The target is holo-[acyl-carrier-protein] synthase from Abyssicoccus albus.

Target sequence: MIVGVGTDITTVSRFERIIEKNARFAAKILTPSELSVYNDKKGMNQLQYLAGRFAVKEAVAKAFGTGIGELNFQHIECLNNELGAPIVNVINNRIDSRYHNLMIHASISHNEDQVVAFVVIEEECVE

Starting nanobody, numbered sequentially along the chain: QVQLQESGGGLVQAGGSLRLSCAASGNPISKKDMGWYRQAPGKEREFVAAIFRDDSTTYADSVKGRFTISRDNAKNTVYLQMNSLKPEDTAVYYCASLNYGYWGQGTQVTVSS

The two are predicted to dock like this:
């Protein structure tokens, strides 16, 4: 059963200006593992990665109906498997117990200057 | 009502090895992305390793080359082989079903110098 849906769209190029003004911005958004991936990228690929992680974390917060305030960016981690599929995990124990056994599905798409993230949260049946 | 039970933690000297186990009950782990996280006192939980349902793996930079994640679908169990342990590996280690935010109770690993 689907229990939440979230979307977020953002402009990639705005992140260039943001990180110029605040050198620590990426470290605030990205977990250490994500930051390692980010630091290995260059140019537009680096900005697209940051924008994508920002968008997916916003979309997750929207899908839970809490906004990002209750979940912070460091508590949402988006990894990629070898096929490049995004694998999202919420990595703190502040999630209400009623949200246990929820499955998070995410998709991220971009063009040259825009990134969209789409998140569906469904309840896993374990009966 | 998926349950994850970690075991295999303990006290070990630097340079030593441990193997952690995570026994799952309920849904088969063959259909899940599974991982290990750790939490040292006063720190946030941090990613250690993942094994995805396509059997691909990924590791945090701090453990790459020293730790190996694997699974046995017949036993519904995920393993973390930890070699060349360092004092900074001291933490409670948690098994997780990725995408779900679901965690085991944790097992303590302590590495003495």
């Amino acid at each position: 059963m689907i229990v939440g849906v979230g979307t977020d769209i953002t402009t990639v190029s705005r992140f260039e200006r943001i990180i110029e003004k605040n050198a620590r911005f990426a470290a605030k958004i990205l977990t250490p593992s994500e930051l390692s991936v980010y630091n290995d990228k260059k140019g537009m690929n680096q900005l697209q990665y940051l924008a994508g992680r920002f968008a997916v974390k916003e979309a997750v917060a929207k899908a839970f109906g809490t906004g990002i305030g209750e979940l912070n960016f460091q508590h949402i981690e988006c990894l990629n498997n070898e096929l490049g599929a995004p694998i999202v995990n919420v990595i703190n124990n502040r999630i209400d117990s009623r949200y246990h056994n929820l499955m998070i599905h995410a998709s991220i798409s971009h063009n040259e200057d825009q990134v969209v993230a789409f998140v569906v949260i469904e309840e896993e049946c374990v009966e | 009502q998926v349950q994850l039970q970690e075991s295999g933690g303990g006290l070990v000297q630097a340079g030593g090895s441990l193997r952690l186990s995570c026994a799952a009950s309920g849904n088969p782990i063959s259909k899940k992305d599974m991982g290990w996280y750790r939490q040292a006192p006063g720190k946030e939980r941090e990613f250690v390793a993942a094994i995805f349902r396509d059997d691909s793996t990924t590791y945090a930079d701090s453990v790459k080359g020293r730790f190996t994640i694997s699974r046995d679908n017949a036993k519904n169990t995920v393993y973390l082989q930890m070699n060349s342990l360092k004092p900074e590996d001291t933490a409670v280690y948690y098994c997780a079903s990725l995408n779900y935010g679901y965690w085991g109770q944790g097992t303590q690993v302590t590495v003495s110098s």

All structures and effects on binding described here are computed predictions, not measurements.

## Mutant 1: D33N

In the nanobody's CDR1, D33 rests against target I87. Its replacement by asparagine is predicted to be tolerated, and the starting sequence remains the working design. N33 keeps the contact, suggesting that the charge matters little here.

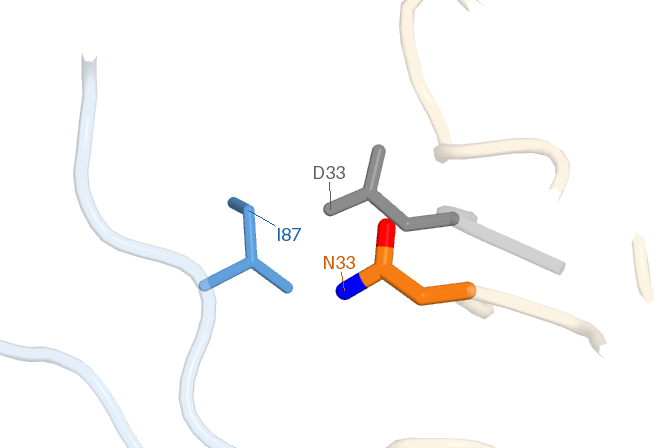
D33N beside target I87, with the old side chain in gray, the new one in orange and the target in blue. Only one of the repeated predictions is pictured each time, with dashes for its possible hydrogen bonds; the description keeps to bonds found in a majority of the models.

## Mutant 2: N27E, L98G

Binder N27 hydrogen-bonds to target E124, while L98 in CDR3 lies against target I87 and N89. The mutant is inferior by the score, and its placement on the target is uncertain. Glutamate may repel E124, and glycine would remove leucine's nonpolar packing.

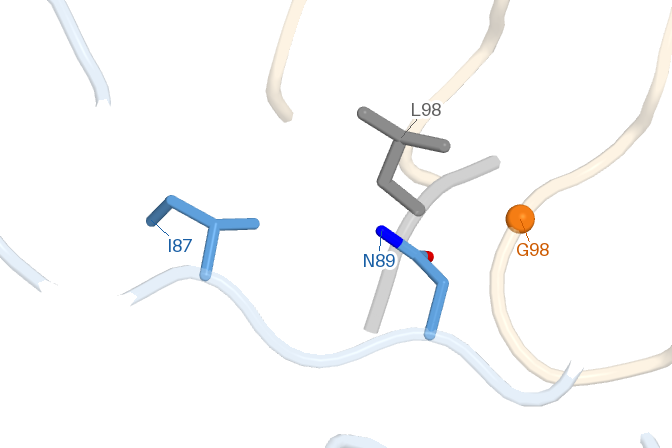
L98G with target I87 and N89.

## Mutant 3: D54R

D54 in CDR2 only grazes target loop residues N81 and L83. Arginine is predicted to boost binding greatly, and this mutant becomes the working design.

The nanobody shifts, and R54 lies against target E82 and hydrogen-bonds to it through its own backbone. Binder S56 also bonds to E82 and N99 gains bonds to target N89 and I104, although D33 and F52 loosen from target I87. Exchanging a negative charge for a positive one probably eases the approach to the acidic loop.

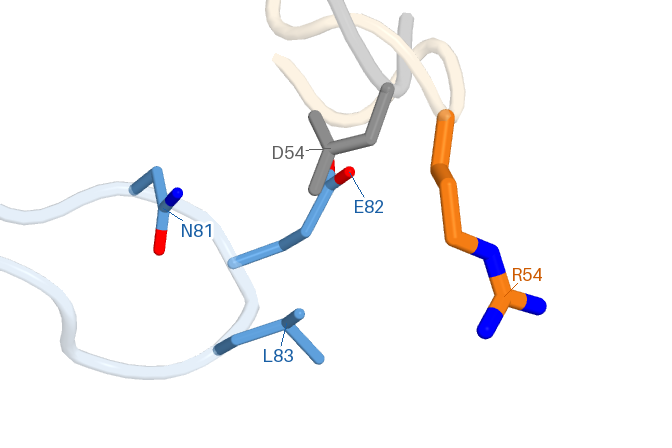
D54R with target N81, E82 and L83.

## Mutant 4: D33T, R53K

Binder D33 and R53 make marginal contact with target I87 and E82, respectively. Together, the substitutions are predicted to diminish binding. Both contacts remain marginal and offer no clear explanation, though binder N99 loses its backbone bond to target N89.

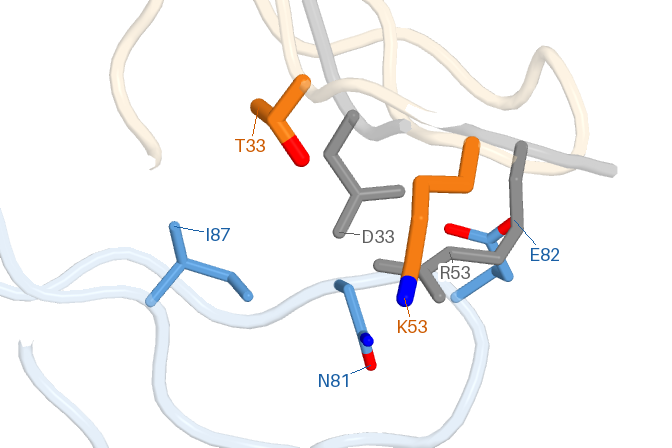
D33T and R53K with target N81, E82 and I87.

## Mutant 5: N99L

N99 in CDR3 touches target I87, bonds through its backbone to target N89 and I104, and reaches the I104 backbone with its side chain. Leucine is inferior by the score. It pairs with the backbone of target V88 and I104, but its side chain cannot hydrogen-bond. Since the two residues are similar in size, the missing amide is the likely cause.

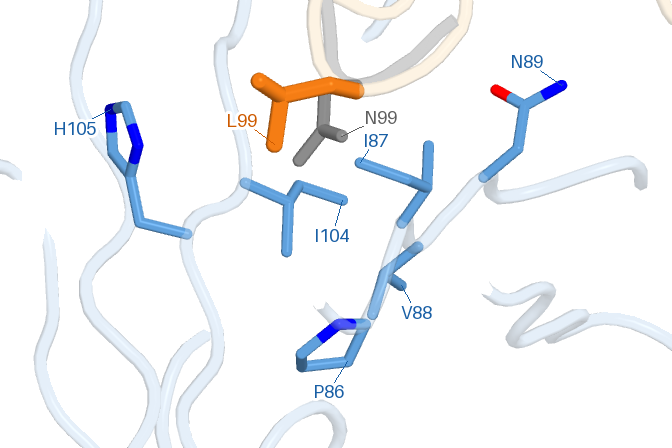
N99L with target I87, V88, N89 and I104.

## Mutant 6: R54H, N99F, G101H

Binder R54 engages target E82, N99 contacts target I87, N89 and I104, and G101 pairs with the backbone of target N101. The combination is predicted to be severely damaging. No reliable arrangement of the complex emerges, so crowding of CDR3 by two new rings is only a possible explanation.

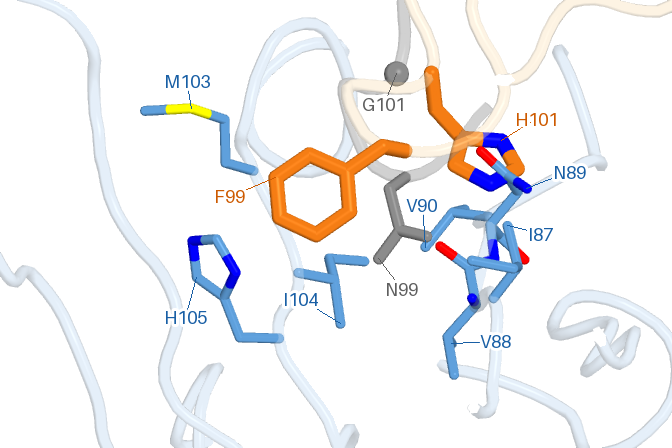
N99F and G101H, laid onto the earlier design's pose, with target I87, N89, M103 and I104.

## Mutant 7: S56G, Y100R

Binder S56 touches and hydrogen-bonds to target E82, and Y100 rests on target M103. This mutant is superior by the score and becomes the working design.

R100 keeps the M103 contact and adds a salt bridge to target E124, as suits a long side chain with a charged tip. G56 bonds to E82 through its backbone, and binder F52 gains packing against target E82 and I87, while CDR3's backbone bonds rearrange. The salt bridge plausibly helps, but neither substitution is tested alone.

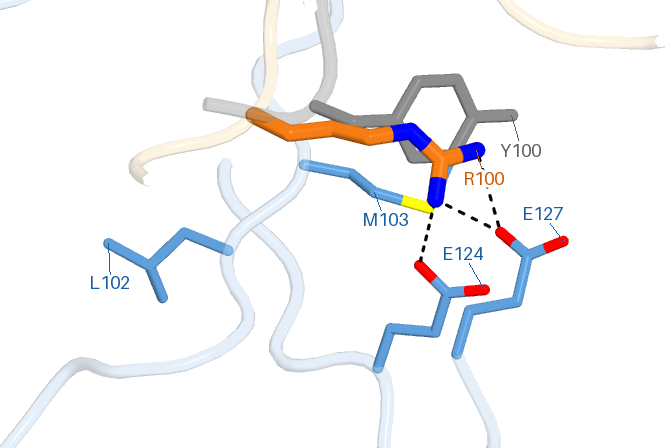
Y100R with target M103 and E124.

## Mutant 8: D33N, R54D

Binder D33 brushes target I87, while R54 bonds to target E82 and lies along E82 and L83. The pair is predicted to diminish binding sharply. N33 meets I87, and D54 touches target N81 and bonds to the loop's backbone, but binder F52 and G56 lose their E82 interactions. Since D33N alone is neutral in the starting design, the restored negative charge is the likelier cause.

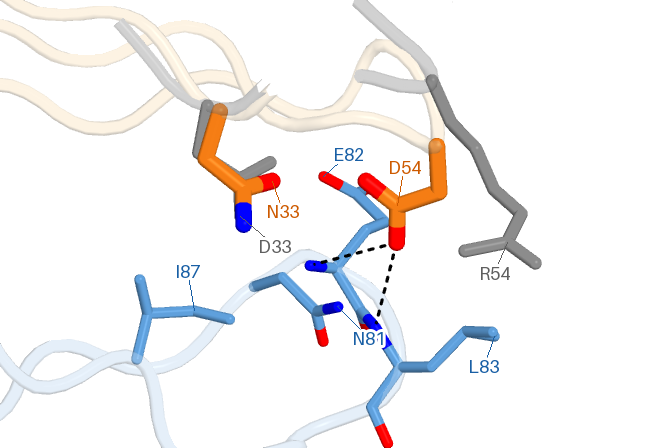
R54D and D33N with target N81, E82, L83 and I87.

## Mutant 9: D55G, N99Y

The backbone of binder D55 bonds to target E82, and N99 bonds to the backbone of target V88 and I104. By the score, the mutant is far inferior. G55 scarcely reaches E82, and Y99 trades the V88 and I104 bonds for contacts with target I87 and N89. Either loss could contribute.

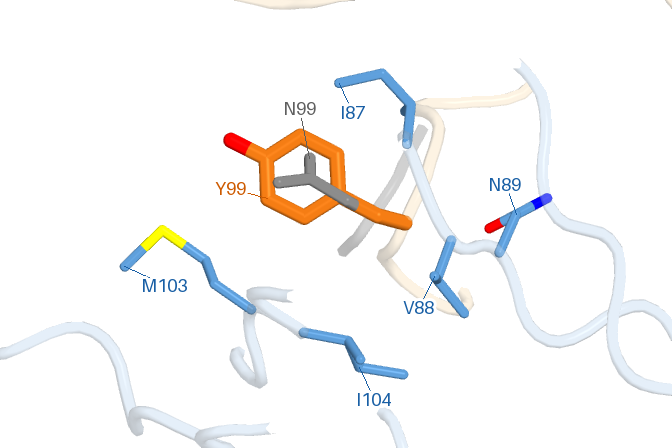
N99Y with target I87, V88, N89 and I104.

## Mutant 10: S97G, L98I, Y102S

Within CDR3, L98 rests on target I87, S97 grazes target N89, and Y102 skims target H100 and N101. Changing all three is predicted to be highly damaging. G97 and I98 keep similar contacts, S102 has no stable partner, and binder G56 loses its bond to target E82. These modest changes do not readily explain so large an effect.

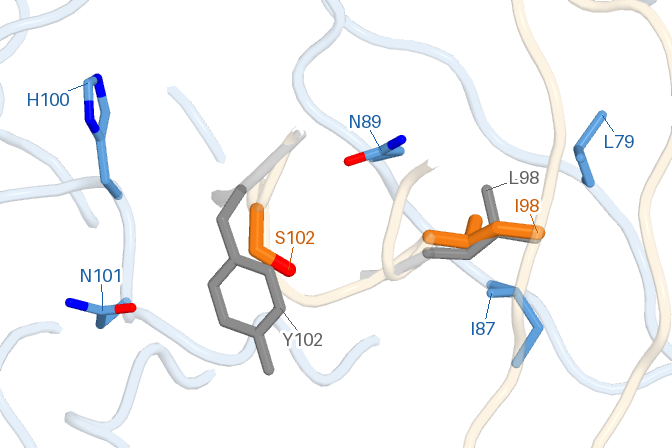
L98I and Y102S with target I87, N89, H100 and N101.

## Mutant 11: D33N, F52W, S97G

F52 in CDR2 sits against target N80, N81, E82 and I87, whereas D33 and S97 only brush target I87 and N89, respectively. The substitutions are predicted to be advantageous, and all three enter the working design.

W52 exchanges the N80 contact for target L79. Binder N99 regains packing with I87, while R54 loses its packing with E82. The larger indole may better span the nonpolar L79 and I87, although its contribution is not isolated.

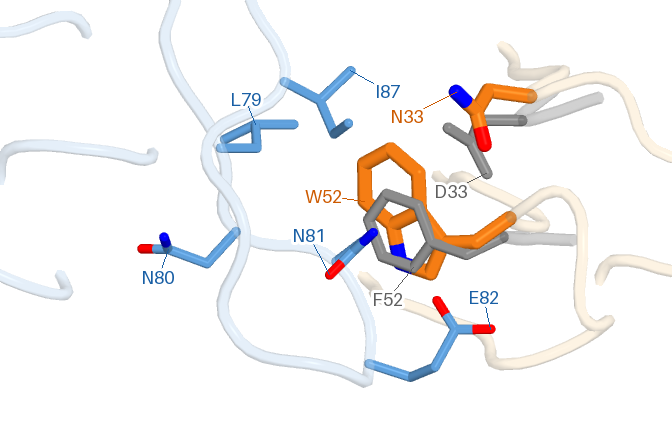
F52W and D33N with target L79, N80, N81, E82 and I87.

## Mutant 12: W52L, R100F

Binder W52 covers target L79, N81, E82 and I87, while R100 contacts target M103 and E124. Predicted binding is greatly diminished. The nanobody shifts, with L52 retaining only I87 and F100 settling among target F64, I68, V90, I104 and their neighbors. This largely hydrophobic contact apparently cannot repay the lost salt bridge and weakened CDR2 contacts.

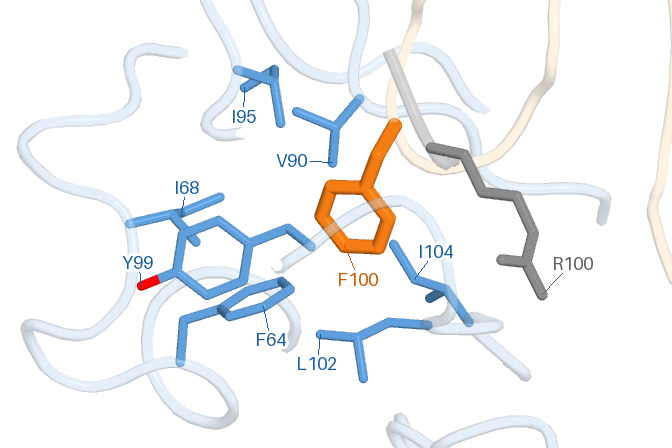
R100F with target F64, I68, V90 and I104, the old binder laid onto the new pose.

## Mutant 13: W52Q, D55L, N99K

Binder W52 spans target L79, N81, E82 and I87, D55 lightly touches E82, and N99 contacts I87 and bonds to target I104. This mutant is far inferior by the score and cannot be placed with confidence. Losing both the aromatic surface and the short amide may undermine two anchors at once.

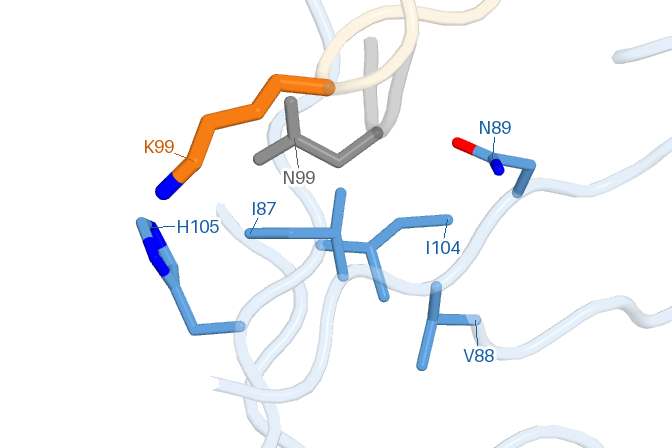
N99K, laid onto the earlier design's pose, with target I87, V88, N89 and I104.

## Mutant 14: R54K, R100I

Binder R54 contacts target E82 and L83, and R100 contacts target M103 and E124. Replacing both is predicted to be strongly damaging. In a shifted complex, K54 has no stable partner despite its charge, and I100 meets much the same hydrophobic cluster as F100. The recurrence suggests that a nonpolar side chain here draws the nanobody out of position.

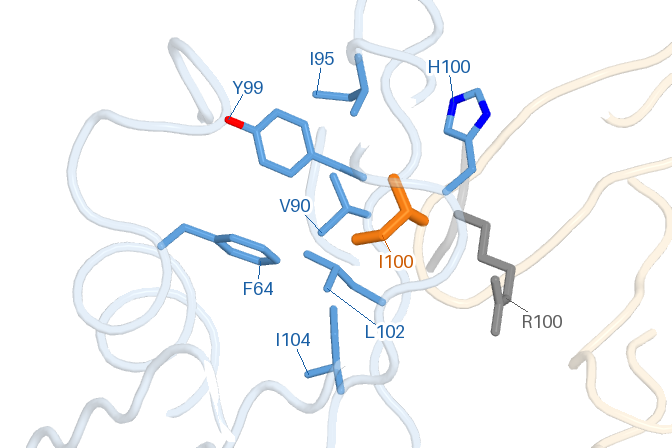
R100I with target F64, V90, I95 and I104, the old binder laid onto the new pose.

## Mutant 15: G56S, R100N

Binder G56 bonds through its backbone to target E82, while R100 lies on target M103 and pairs with E124. The score places this mutant as inferior to the working design. S56 touches E82 without the bond, and N100 only skims target residues 101 to 103. Binder Y102 gains a hydrogen bond to E124, seemingly too little compensation.

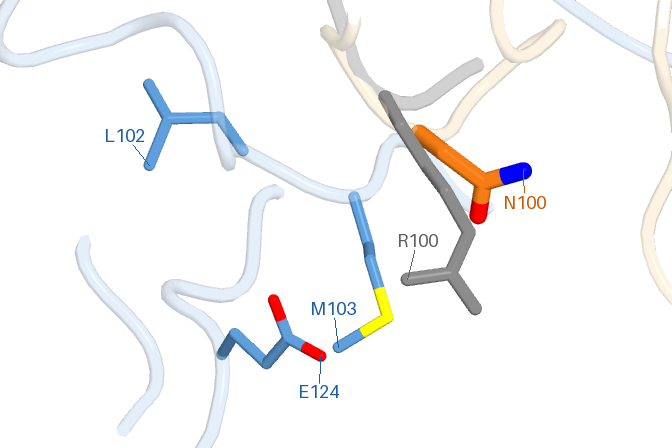
R100N with target L102, M103 and E124.

## Mutant 16: N27G

In the working design, N27 has no persistent contact with the target. Glycine is predicted to be tolerated but is not carried forward. It also lacks a partner, consistent with this position now lying outside the interface.

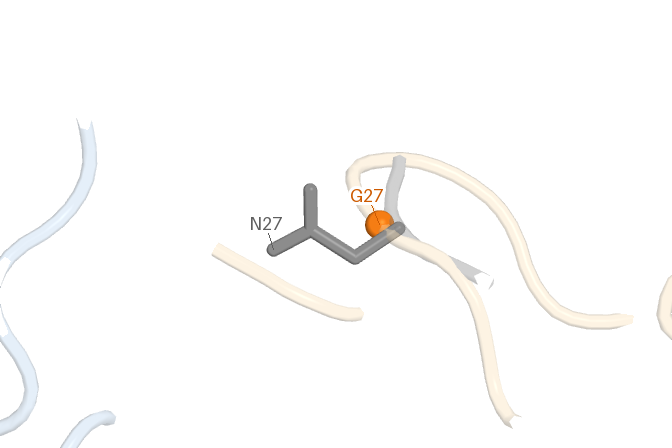
N27G, with no target residue near enough to draw.

## Mutant 17: L98W

Binder L98 rests against target N89. Tryptophan is predicted to diminish binding substantially. W98 reaches target L79, I87 and N89 and bonds to the I87 backbone, while binder G56 loses its bond to target E82. The ring may compete for the surface that W52 already occupies, so added contacts need not mean a better fit.

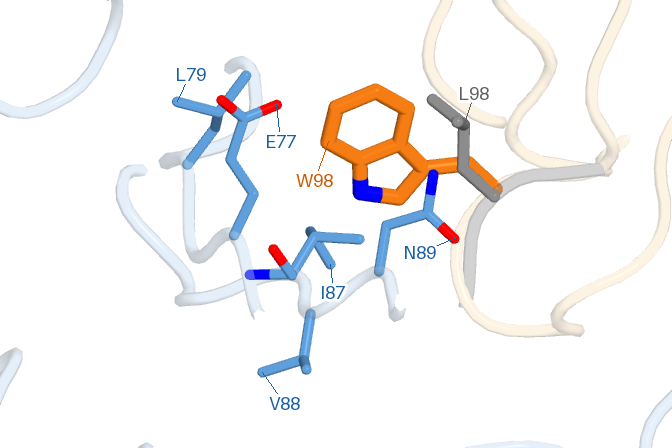
L98W with target L79, I87 and N89.

## Mutant 18: W52D, G56F

Binder W52 lies across target L79, N81, E82 and I87, and G56 bonds to E82. The resulting mutant is far inferior by the score. The nanobody moves, D52 merely grazes N81, and F56 leans on target E82 and L83. Binder T57 gains bonds to E82, but N99 loses its backbone pairing with target I104. Removing the indole and placing an acid near E82 probably both contribute.

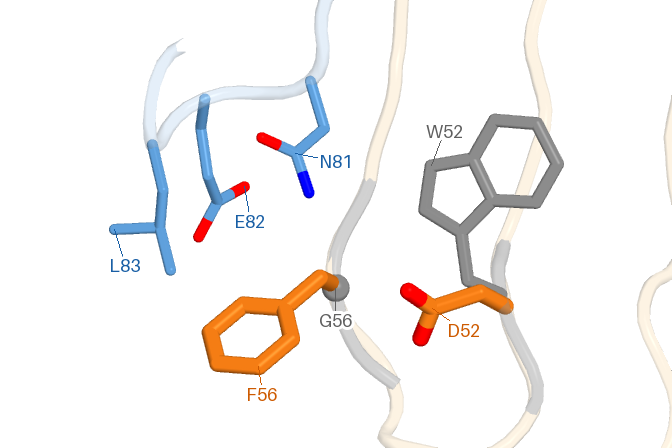
W52D and G56F with target N81, E82 and L83, the old binder laid onto the new pose.

## Mutant 19: G56D, L98I, R100G

Binder G56 bonds to target E82, L98 touches target N89, and R100 engages target M103 and E124. These substitutions are predicted to be very damaging. I98 keeps its contact, and D56 bonds to the E82 backbone but brings like charges together. G100 pairs with the backbone of target N101, leaving E124 to binder K32. Repulsion and the loss of arginine's contacts are plausible causes.

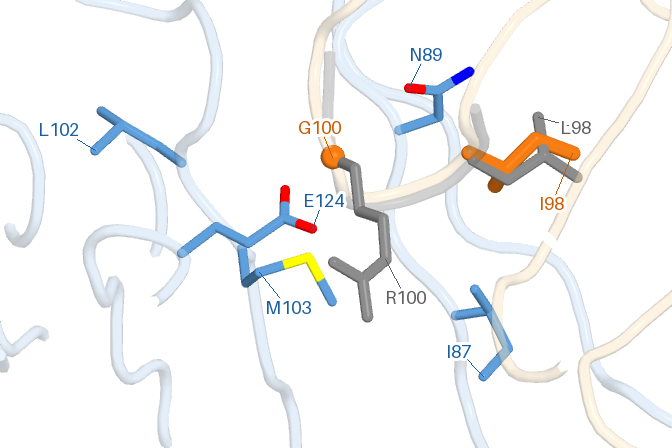
R100G and L98I with target I87, N89, M103 and E124.

## The final design and the target's preferences

The best design overall is mutant 11, which carries D33N, F52W, D54R, S56G, S97G and Y100R. It is far superior to the start by the score, and its interface is predicted with confidence.

Final sequence: QVQLQESGGGLVQAGGSLRLSCAASGNPISKKNMGWYRQAPGKEREFVAAIWRRDGTTYADSVKGRFTISRDNAKNTVYLQMNSLKPEDTAVYYCAGLNRGYWGQGTQVTVSS

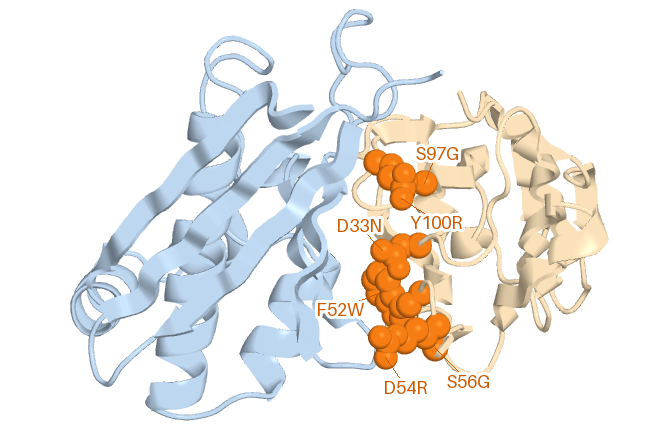
The final complex, with the target in pale blue, the binder in pale orange and side chains that differ from the start as orange spheres.

In CDR2, the predictions favor a large aromatic residue at 52 across target L79 and I87, with arginine at 54 and glycine at 56 beside target E82. Only D54R is shown to help on its own. In CDR3, they favor leucine at 98, asparagine at 99 to bond with the target I104 backbone, and arginine at 100 to reach target M103 and E124. Framework residues Y37, E44, R45, F47, D61 and W103 add contacts, including those with target S36, E77, L79, I91 and N92, but their alternatives are untested.

The predictions disfavor tryptophan at binder position 98 and loss of the amide at 99. On the weaker evidence of combined substitutions, they also disfavor acids at 54 or 56, nonaromatic residues at 52, and hydrophobic replacements for R100.